A proline sits in a loop of our target, a Kazal-like domain-containing protein from Bacteroidota, and our starting nanobody gathers several side chains around its ring. The structures and outcomes we will look at all come from computation, so no affinity here has been measured.

The target sequence is: MNRFFCCLAATLLISCKTAQTDCIDTAKINPEALCTMQFDPVCGCNKQTYSNACLAENAGVTAYTKGACPE

The starting nanobody is: QVQLQESGGGLVQAGGSLRLSCAASGSISSSNYLGWYRQAPGKQRELVAVILDGDAYYADSVKGRFTISRDNAKNTVYLQMDSLRPEDTAVYYCNAYNFAVSGNSYWGQGTQVTVSS

Computed backbone of the complex, before any changes:
């Protein structure tokens, strides 16, 4: 039996992508980034509030909206 | 203030497995990225894996071989490393990055992993 058929049968499991979301780009994560301390919050595509856009971008967030995430 | 202490490094044969632990002291919140970075001699430090609020993210070079996990009760982050290769040889650093508080970042002292062929 070819394992490729198991993968194709798991297409219904594609929705179970293990954190393969487009929201976080690991290449952009920079824990040494120098961001201002200005509080100008943004809501990331991962529904996490970041204190400002610089922090969101250096946390790997690929899309965000102005303002804190709704509670 | 967060202090991080790595353990579990050592010498292992290629194809083998190793599990790293990072014990955190101090306050760790849901707004912290917890993760592992590594640095080989003469190379830049690179991301291996991070976990945020139960979601895990991996560098392409380790996908399918390494697994990051967190035990909140023990305030500890783990890196299970399977199918190890000589190119995985590096000092592995635990990192906590708090994106809610001006990007404060804390690092452990590192633990050496050596994979022999």
């Amino acid at each position: 039996m070819n394992r490729f058929f198991c993968c194709l049968a798991a297409t219904l499991l594609i929705s179970c992508k293990t954190a393969q979301t487009d929201c976080i780009d690991t290449a952009k994560i920079n824990p040494e980034a120098l961001c201002t301390m200005q509080f100008d919050p943004v809501c990331g595509c991962n529904k996490q509030t970041y204190s400002n856009a610089c922090l969101a971008e250096n946390a790997g967030v690929t899309a965000y909206t102005k303002g804190a995430c709704p509670e | 203030q967060v202090q991080l202490q790595e353990s579990g490094g050592g010498l292992v044969q290629a194809g083998g497995s190793l599990r790293l632990s990072c014990a955190a002291s101090g306050s760790i919140s849901s707004s912290n990225y917890l993760g592992w970075y590594r640095q080989a001699p003469g190379k830049q430090r690179e991301l291996v894996a991070v976990i945020l609020d139960g979601d895990a993210y991996y560098a392409d070079s380790v996908k399918g071989r390494f697994t990051i996990s967190r035990d909140n009760a023990k305030n500890t982050v783990y890196l299970q490393m399977d199918s190890l290769r000589p190119e995985d040889t590096a000092v592995y650093y635990c990192n906590a990055y708090n994106f809610a508080v001006s990007g404060n970042s804390y690092w452990g002292q590192g633990t050496q992993v050596t994979v022999s062929s």

Residues are numbered sequentially along each chain, without an antibody numbering scheme. That proline is the target's Pro31, and against it lie the binder's Tyr37, Asn95, Tyr97, Ser105 and Trp107. The binder's Tyr33 and Leu47 rest on target Ile29, while its CDR3 loop reaches Tyr50 and Ser51. Each step modifies the current lead, which for now is this starting design.

We begin with S30G in CDR1 and Y97L in CDR3, a change predicted to hurt binding. Binder Ser30 has no steady contact, whereas Tyr97 lies against target Pro31. The variant cannot be placed confidently on the target, and we cannot say whether the lost ring or the more flexible glycine is responsible.

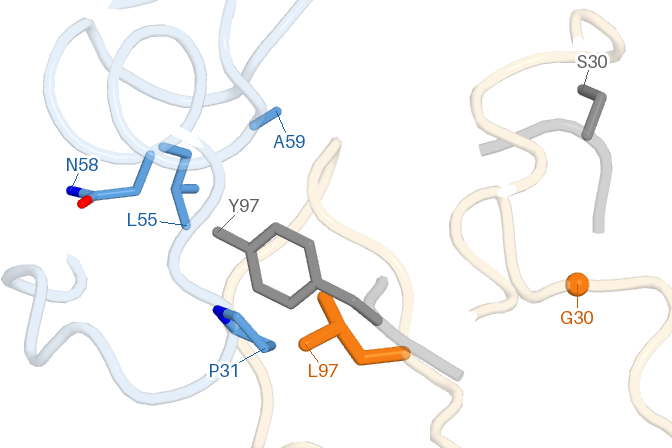
Y97L and S30G near target Pro31, Leu55, Asn58 and Ala59, with old side chains in gray, new ones in orange and target residues in blue. The close-ups each come from a single predicted structure, whose polar contacts are dashed; the text goes by what most predictions agree on, which may be fewer bonds.

Next comes S105Y, which in the model seems to hurt binding. Ser105, in CDR3, touches target Pro31 and hydrogen-bonds to its backbone. With tyrosine there is no reliable bound structure, perhaps because a broad, rigid ring fits poorly beside the proline.

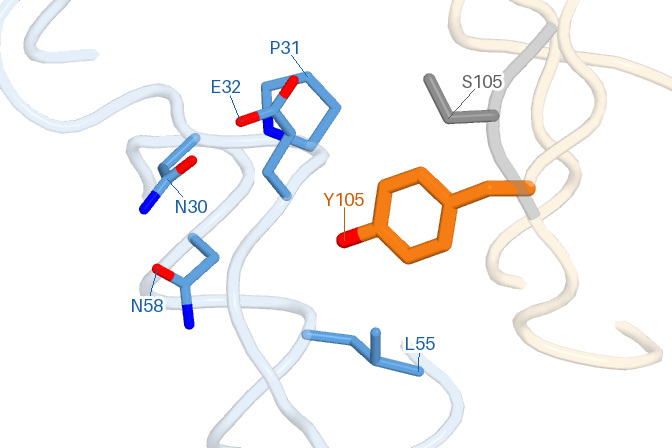
S105Y near target Asn30, Pro31 and Glu32.

Per the model, Y58R with S105D probably lowers affinity sharply. Tyr58, in CDR2, only grazes target Thr26, and aspartate at 105 would bring a negative charge close to target Glu32. Repulsion is plausible, but with two mutations and no trustworthy pose it remains a guess.

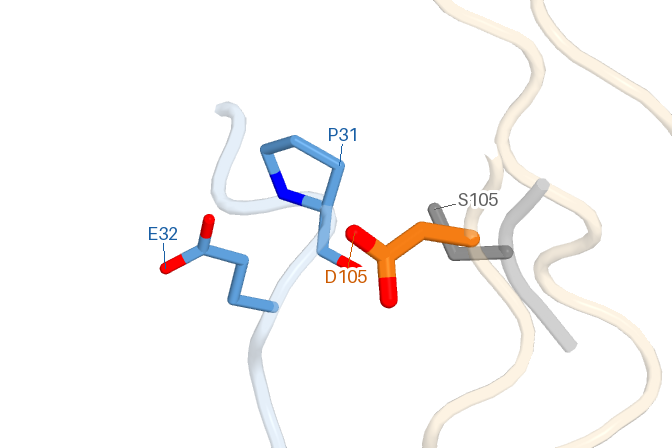
S105D near target Pro31 and Glu32.

After Y33H and S105G, the binder is expected to stay about level with the current lead. Tyr33, in CDR1, contacts target Ile29 and Ala59 and hydrogen-bonds to the Ala59 backbone; histidine settles against Pro31 instead. Gly105 makes no steady contact, and binder Trp107 loses its hydrogen bond to target Glu32. These bonds appear dispensable, at least in this combination, and we keep the lead.

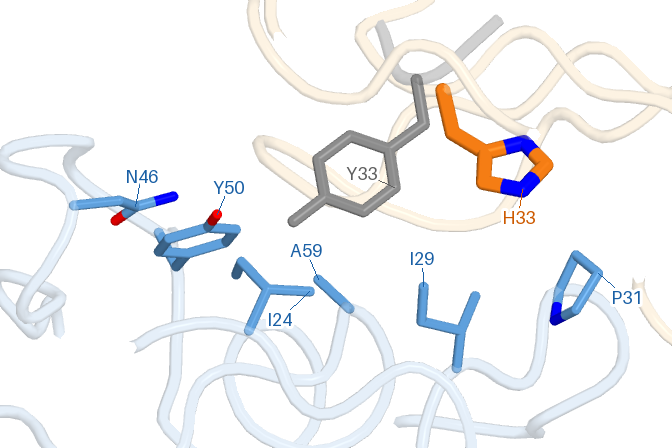
Y33H near target Ile29, Pro31 and Ala59.

The F99E variant's predicted affinity sinks far below the current lead. Phe99, in CDR3, leans on target Tyr50, and with glutamate no convincing complex emerges. A likely reason is that a carboxylate is costly to remove from water and makes a poor substitute for a ring on this surface.

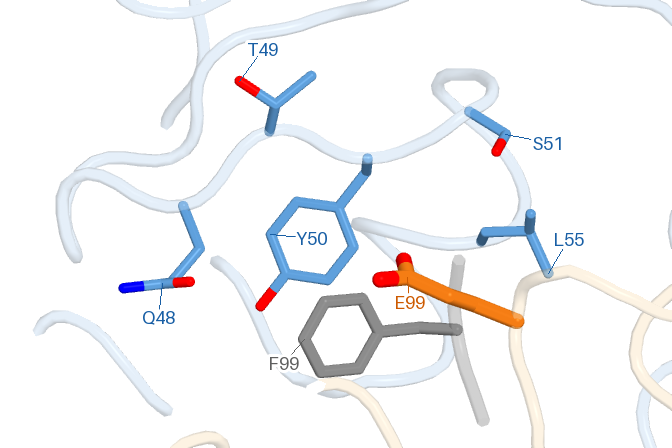
F99E near target Tyr50, Ser51 and Leu55.

The Y57N change, in CDR2, is computed to be roughly neutral for binding. Asparagine touches target Ile24 as tyrosine does, and binder Val50 gains a contact with target Ile29. This position apparently does not need a ring, but without a clear gain Tyr57 stays.

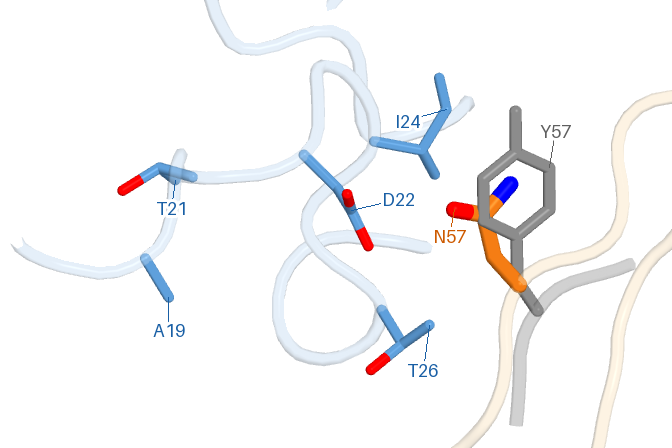
Y57N near target Asp22, Ile24 and Thr26.

Now take Y33M with A100M, a pair that seems, in the prediction, to help binding. Met33 gives up tyrosine's hydrogen bond but still lies against target Ile29 and Ala59, nonpolar partners that suit a flexible, greasy side chain. In CDR3, Met100 retains alanine's backbone hydrogen bond to target Ser51 and also reaches Thr49. Binder Val50 meets Ile29, and the backbone of Phe99 bonds to that of Ser51. We cannot divide the credit, and both methionines go into the new lead.

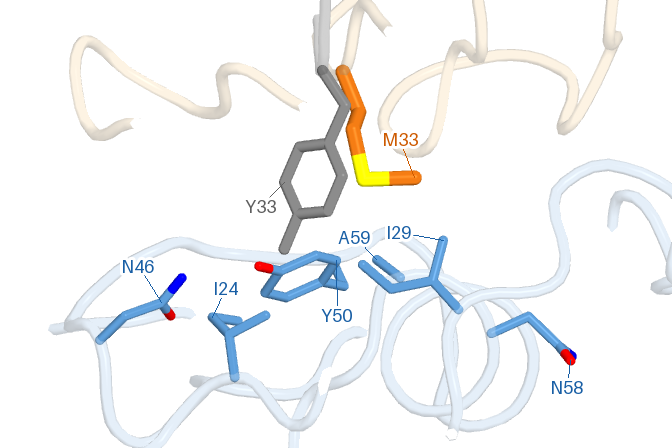
Y33M near target Ile29, Asn58 and Ala59.

According to the model, M33V probably lowers affinity. Where methionine touches target Ile29 and Ala59, valine holds no steady contact. It is nonpolar too, but presumably too short to span the gap.

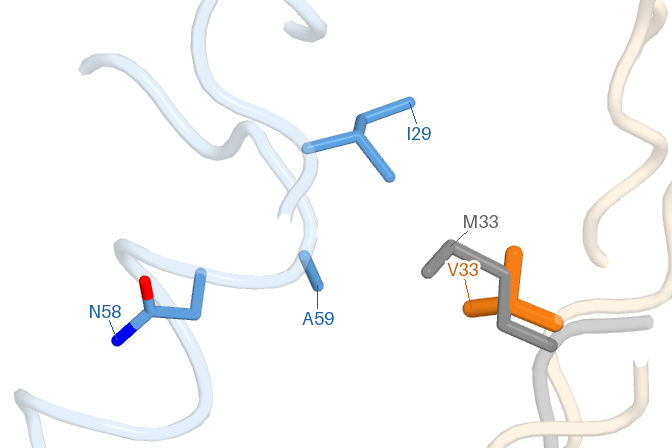
M33V near target Ile29, Asn58 and Ala59.

After N95K, the binder is predicted to show a large loss in affinity. Asn95, at the base of CDR3, sits against target Pro31, and the lysine variant finds no dependable pose. A long, charged side chain may have neither room nor a partner there.

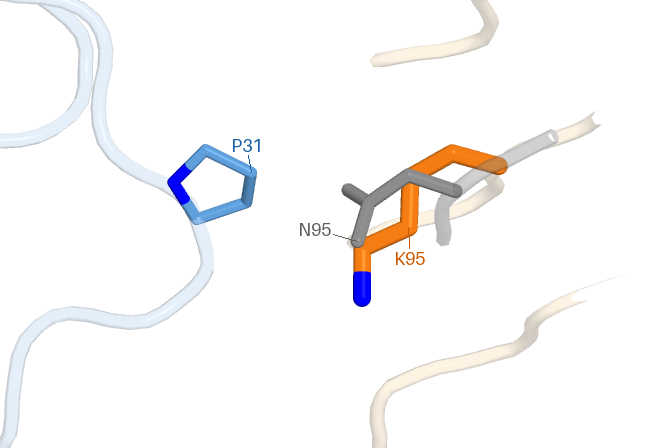
N95K near target Pro31.

The Y97R variant's computed affinity rises far above the current lead. Tyrosine at this point touches target Pro31 and Ala59. Arginine keeps the Pro31 contact and adds hydrogen bonds to the backbones of Pro31 and Ala33. That makes chemical sense, since its long stem can lie along a ring while its tip donates to backbone carbonyls. Binder Phe99 also spreads onto target Asn30, Pro31 and Asn58, which may contribute.

Some contacts go: binder Met33 leaves Ala59, Asn95 leaves Pro31, and Phe99 loses its backbone bond to Ser51. Even so, Arg97 joins the two methionines in the lead.

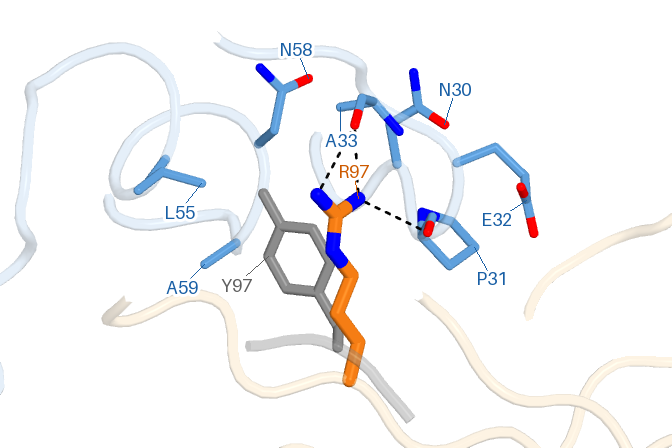
Y97R near target Asn30, Pro31, Ala33 and Ala59.

The combined F99L and S102K change is predicted to hurt binding badly. Phe99 now touches target Asn30, Pro31, Tyr50, Asn58 and Ala59, and leucine keeps only Tyr50 and Ala59, though it gains a backbone bond to Ser51. Lys102, in CDR3, rests on target Met37 just as serine does. Meanwhile binder Arg97 trades its hydrogen bond to Pro31 for one to Asn30, and Met100 loses its backbone-to-backbone bond with Ser51.

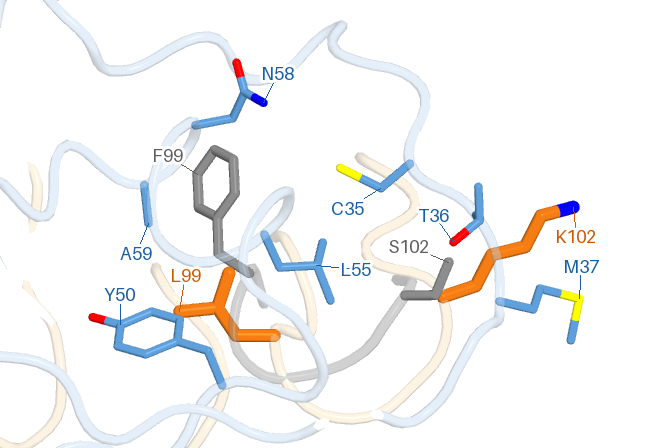
F99L and S102K near target Met37, Tyr50, Asn58 and Ala59.

F99L on its own seems, in the model, to hurt binding badly as well. Leucine again misses target Asn30, Pro31 and Asn58, and binder Met33 slips from Ile29 to Ala59. So this mutation suffices for a large predicted loss without Lys102. Taken with the glutamate result, it suggests that the site wants the broad, flat face of phenylalanine, and that being nonpolar is not enough.

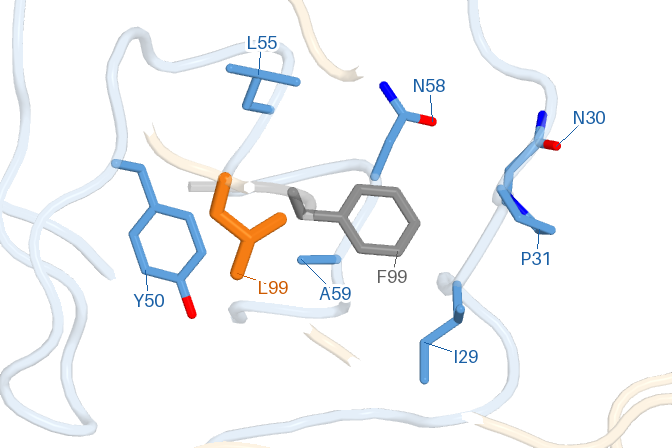
F99L near target Asn30, Pro31, Tyr50, Asn58 and Ala59.

Per the model, L52F with R97Y probably lowers affinity a great deal. In CDR2, Leu52 only brushes target Asn46 and Tyr50, while phenylalanine makes contact with Gln48. Tyr97 still lies on Pro31 but lacks arginine's bonds to the target backbone. Since this undoes a large predicted gain, the reversal is the likely cause, although Phe52 is not tested alone.

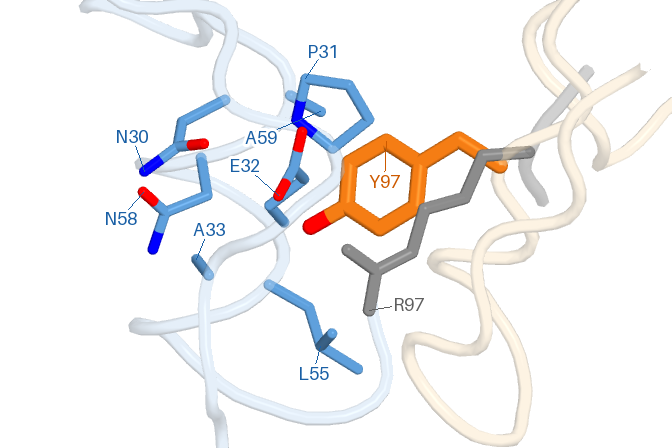
R97Y near target Pro31, Glu32 and Ala33.

After V50W, the binder is expected to show a steep loss in affinity. Val50, in CDR2, sits against target Ile29, and with tryptophan the model cannot settle on a complex. The much larger side chain probably crowds a spot that valine already fills.

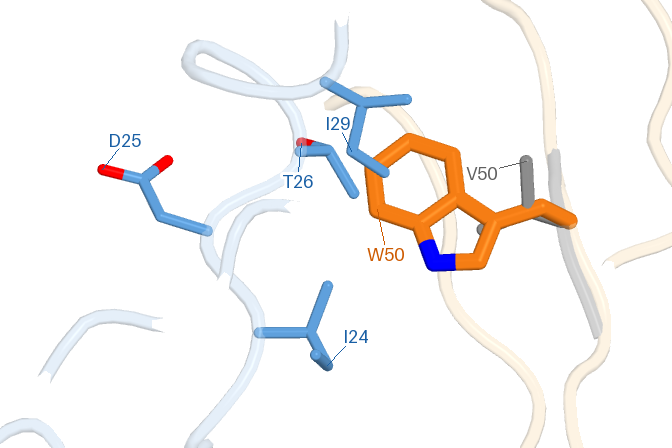
V50W, laid onto the earlier design's pose, near target Ile24, Thr26 and Ile29.

With M33L and V101F, predicted affinity falls below the current lead. Leu33 keeps methionine's contact with target Ile29, and Phe101 in CDR3, like the valine before it, only skims the area around Ser51 and Leu55. Binder Arg45 gains a salt bridge to target Glu32, but Val50 loses Ile29, and Phe99 loses Pro31 while gaining Leu55. These shifts do not clearly explain the result or single out either mutation.

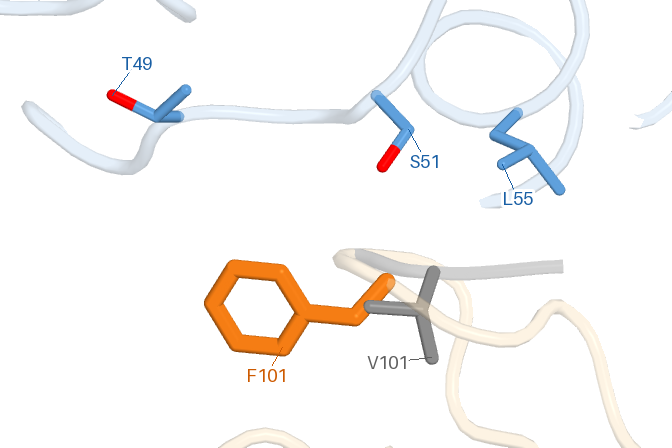
V101F near target Thr49, Ser51 and Leu55.

The S105K change is predicted to be about neutral for binding. Lysine exchanges serine's hydrogen bond to the Pro31 backbone for contact and a salt bridge with target Glu32. Binder Val101 gains a backbone bond to Ser51, while Val50 and Phe99 lose their contacts with Ile29 and Pro31. Gains and losses may simply cancel, and Ser105 stays.

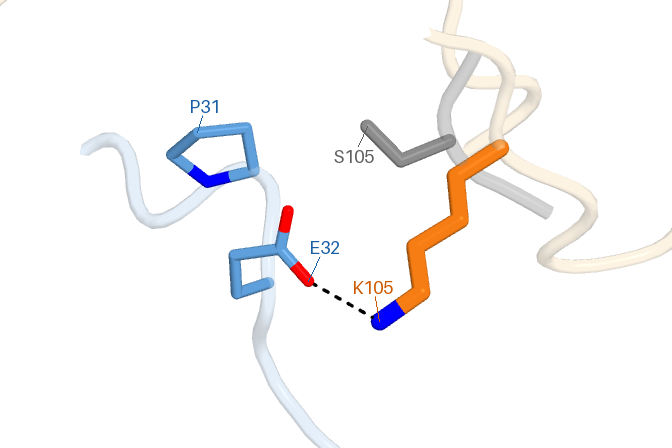
S105K near target Pro31 and Glu32.

The best design overall therefore carries Y33M, Y97R and A100M. Its modelled interface is confident, and it is predicted to bind far better than the start.

Here is its sequence: QVQLQESGGGLVQAGGSLRLSCAASGSISSSNMLGWYRQAPGKQRELVAVILDGDAYYADSVKGRFTISRDNAKNTVYLQMDSLRPEDTAVYYCNARNFMVSGNSYWGQGTQVTVSS

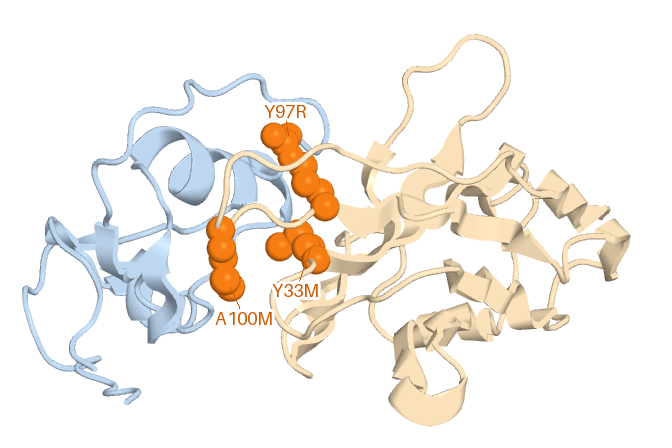
The whole final complex, with the target in pale blue, the binder in pale orange and the side chains that differ from the start as orange spheres.

So what does this target want from a binder? The predictions favor building around its Pro31 loop, with arginine at binder position 97 to bond to the backbone and phenylalanine at 99 to bridge from that loop to Tyr50, Asn58 and Ala59. The framework's Tyr37 and Trp107 flank the proline, though neither is varied here. Against target Ile29, the predictions favor a long, flexible methionine at 33 and a compact valine at 50. Methionine at 100, favored only as a pair with Met33, lies along the target's Gln48 and Tyr50 while its backbone bonds to Ser51.

Position 57 appears to tolerate asparagine, and 105 accepts lysine, or glycine alongside His33. The predictions advise against leucine or glutamate at 99, lysine at 95, tryptophan at 50, valine at 33 and tyrosine at 105, and, less certainly, against aspartate at 105 near the target's Glu32.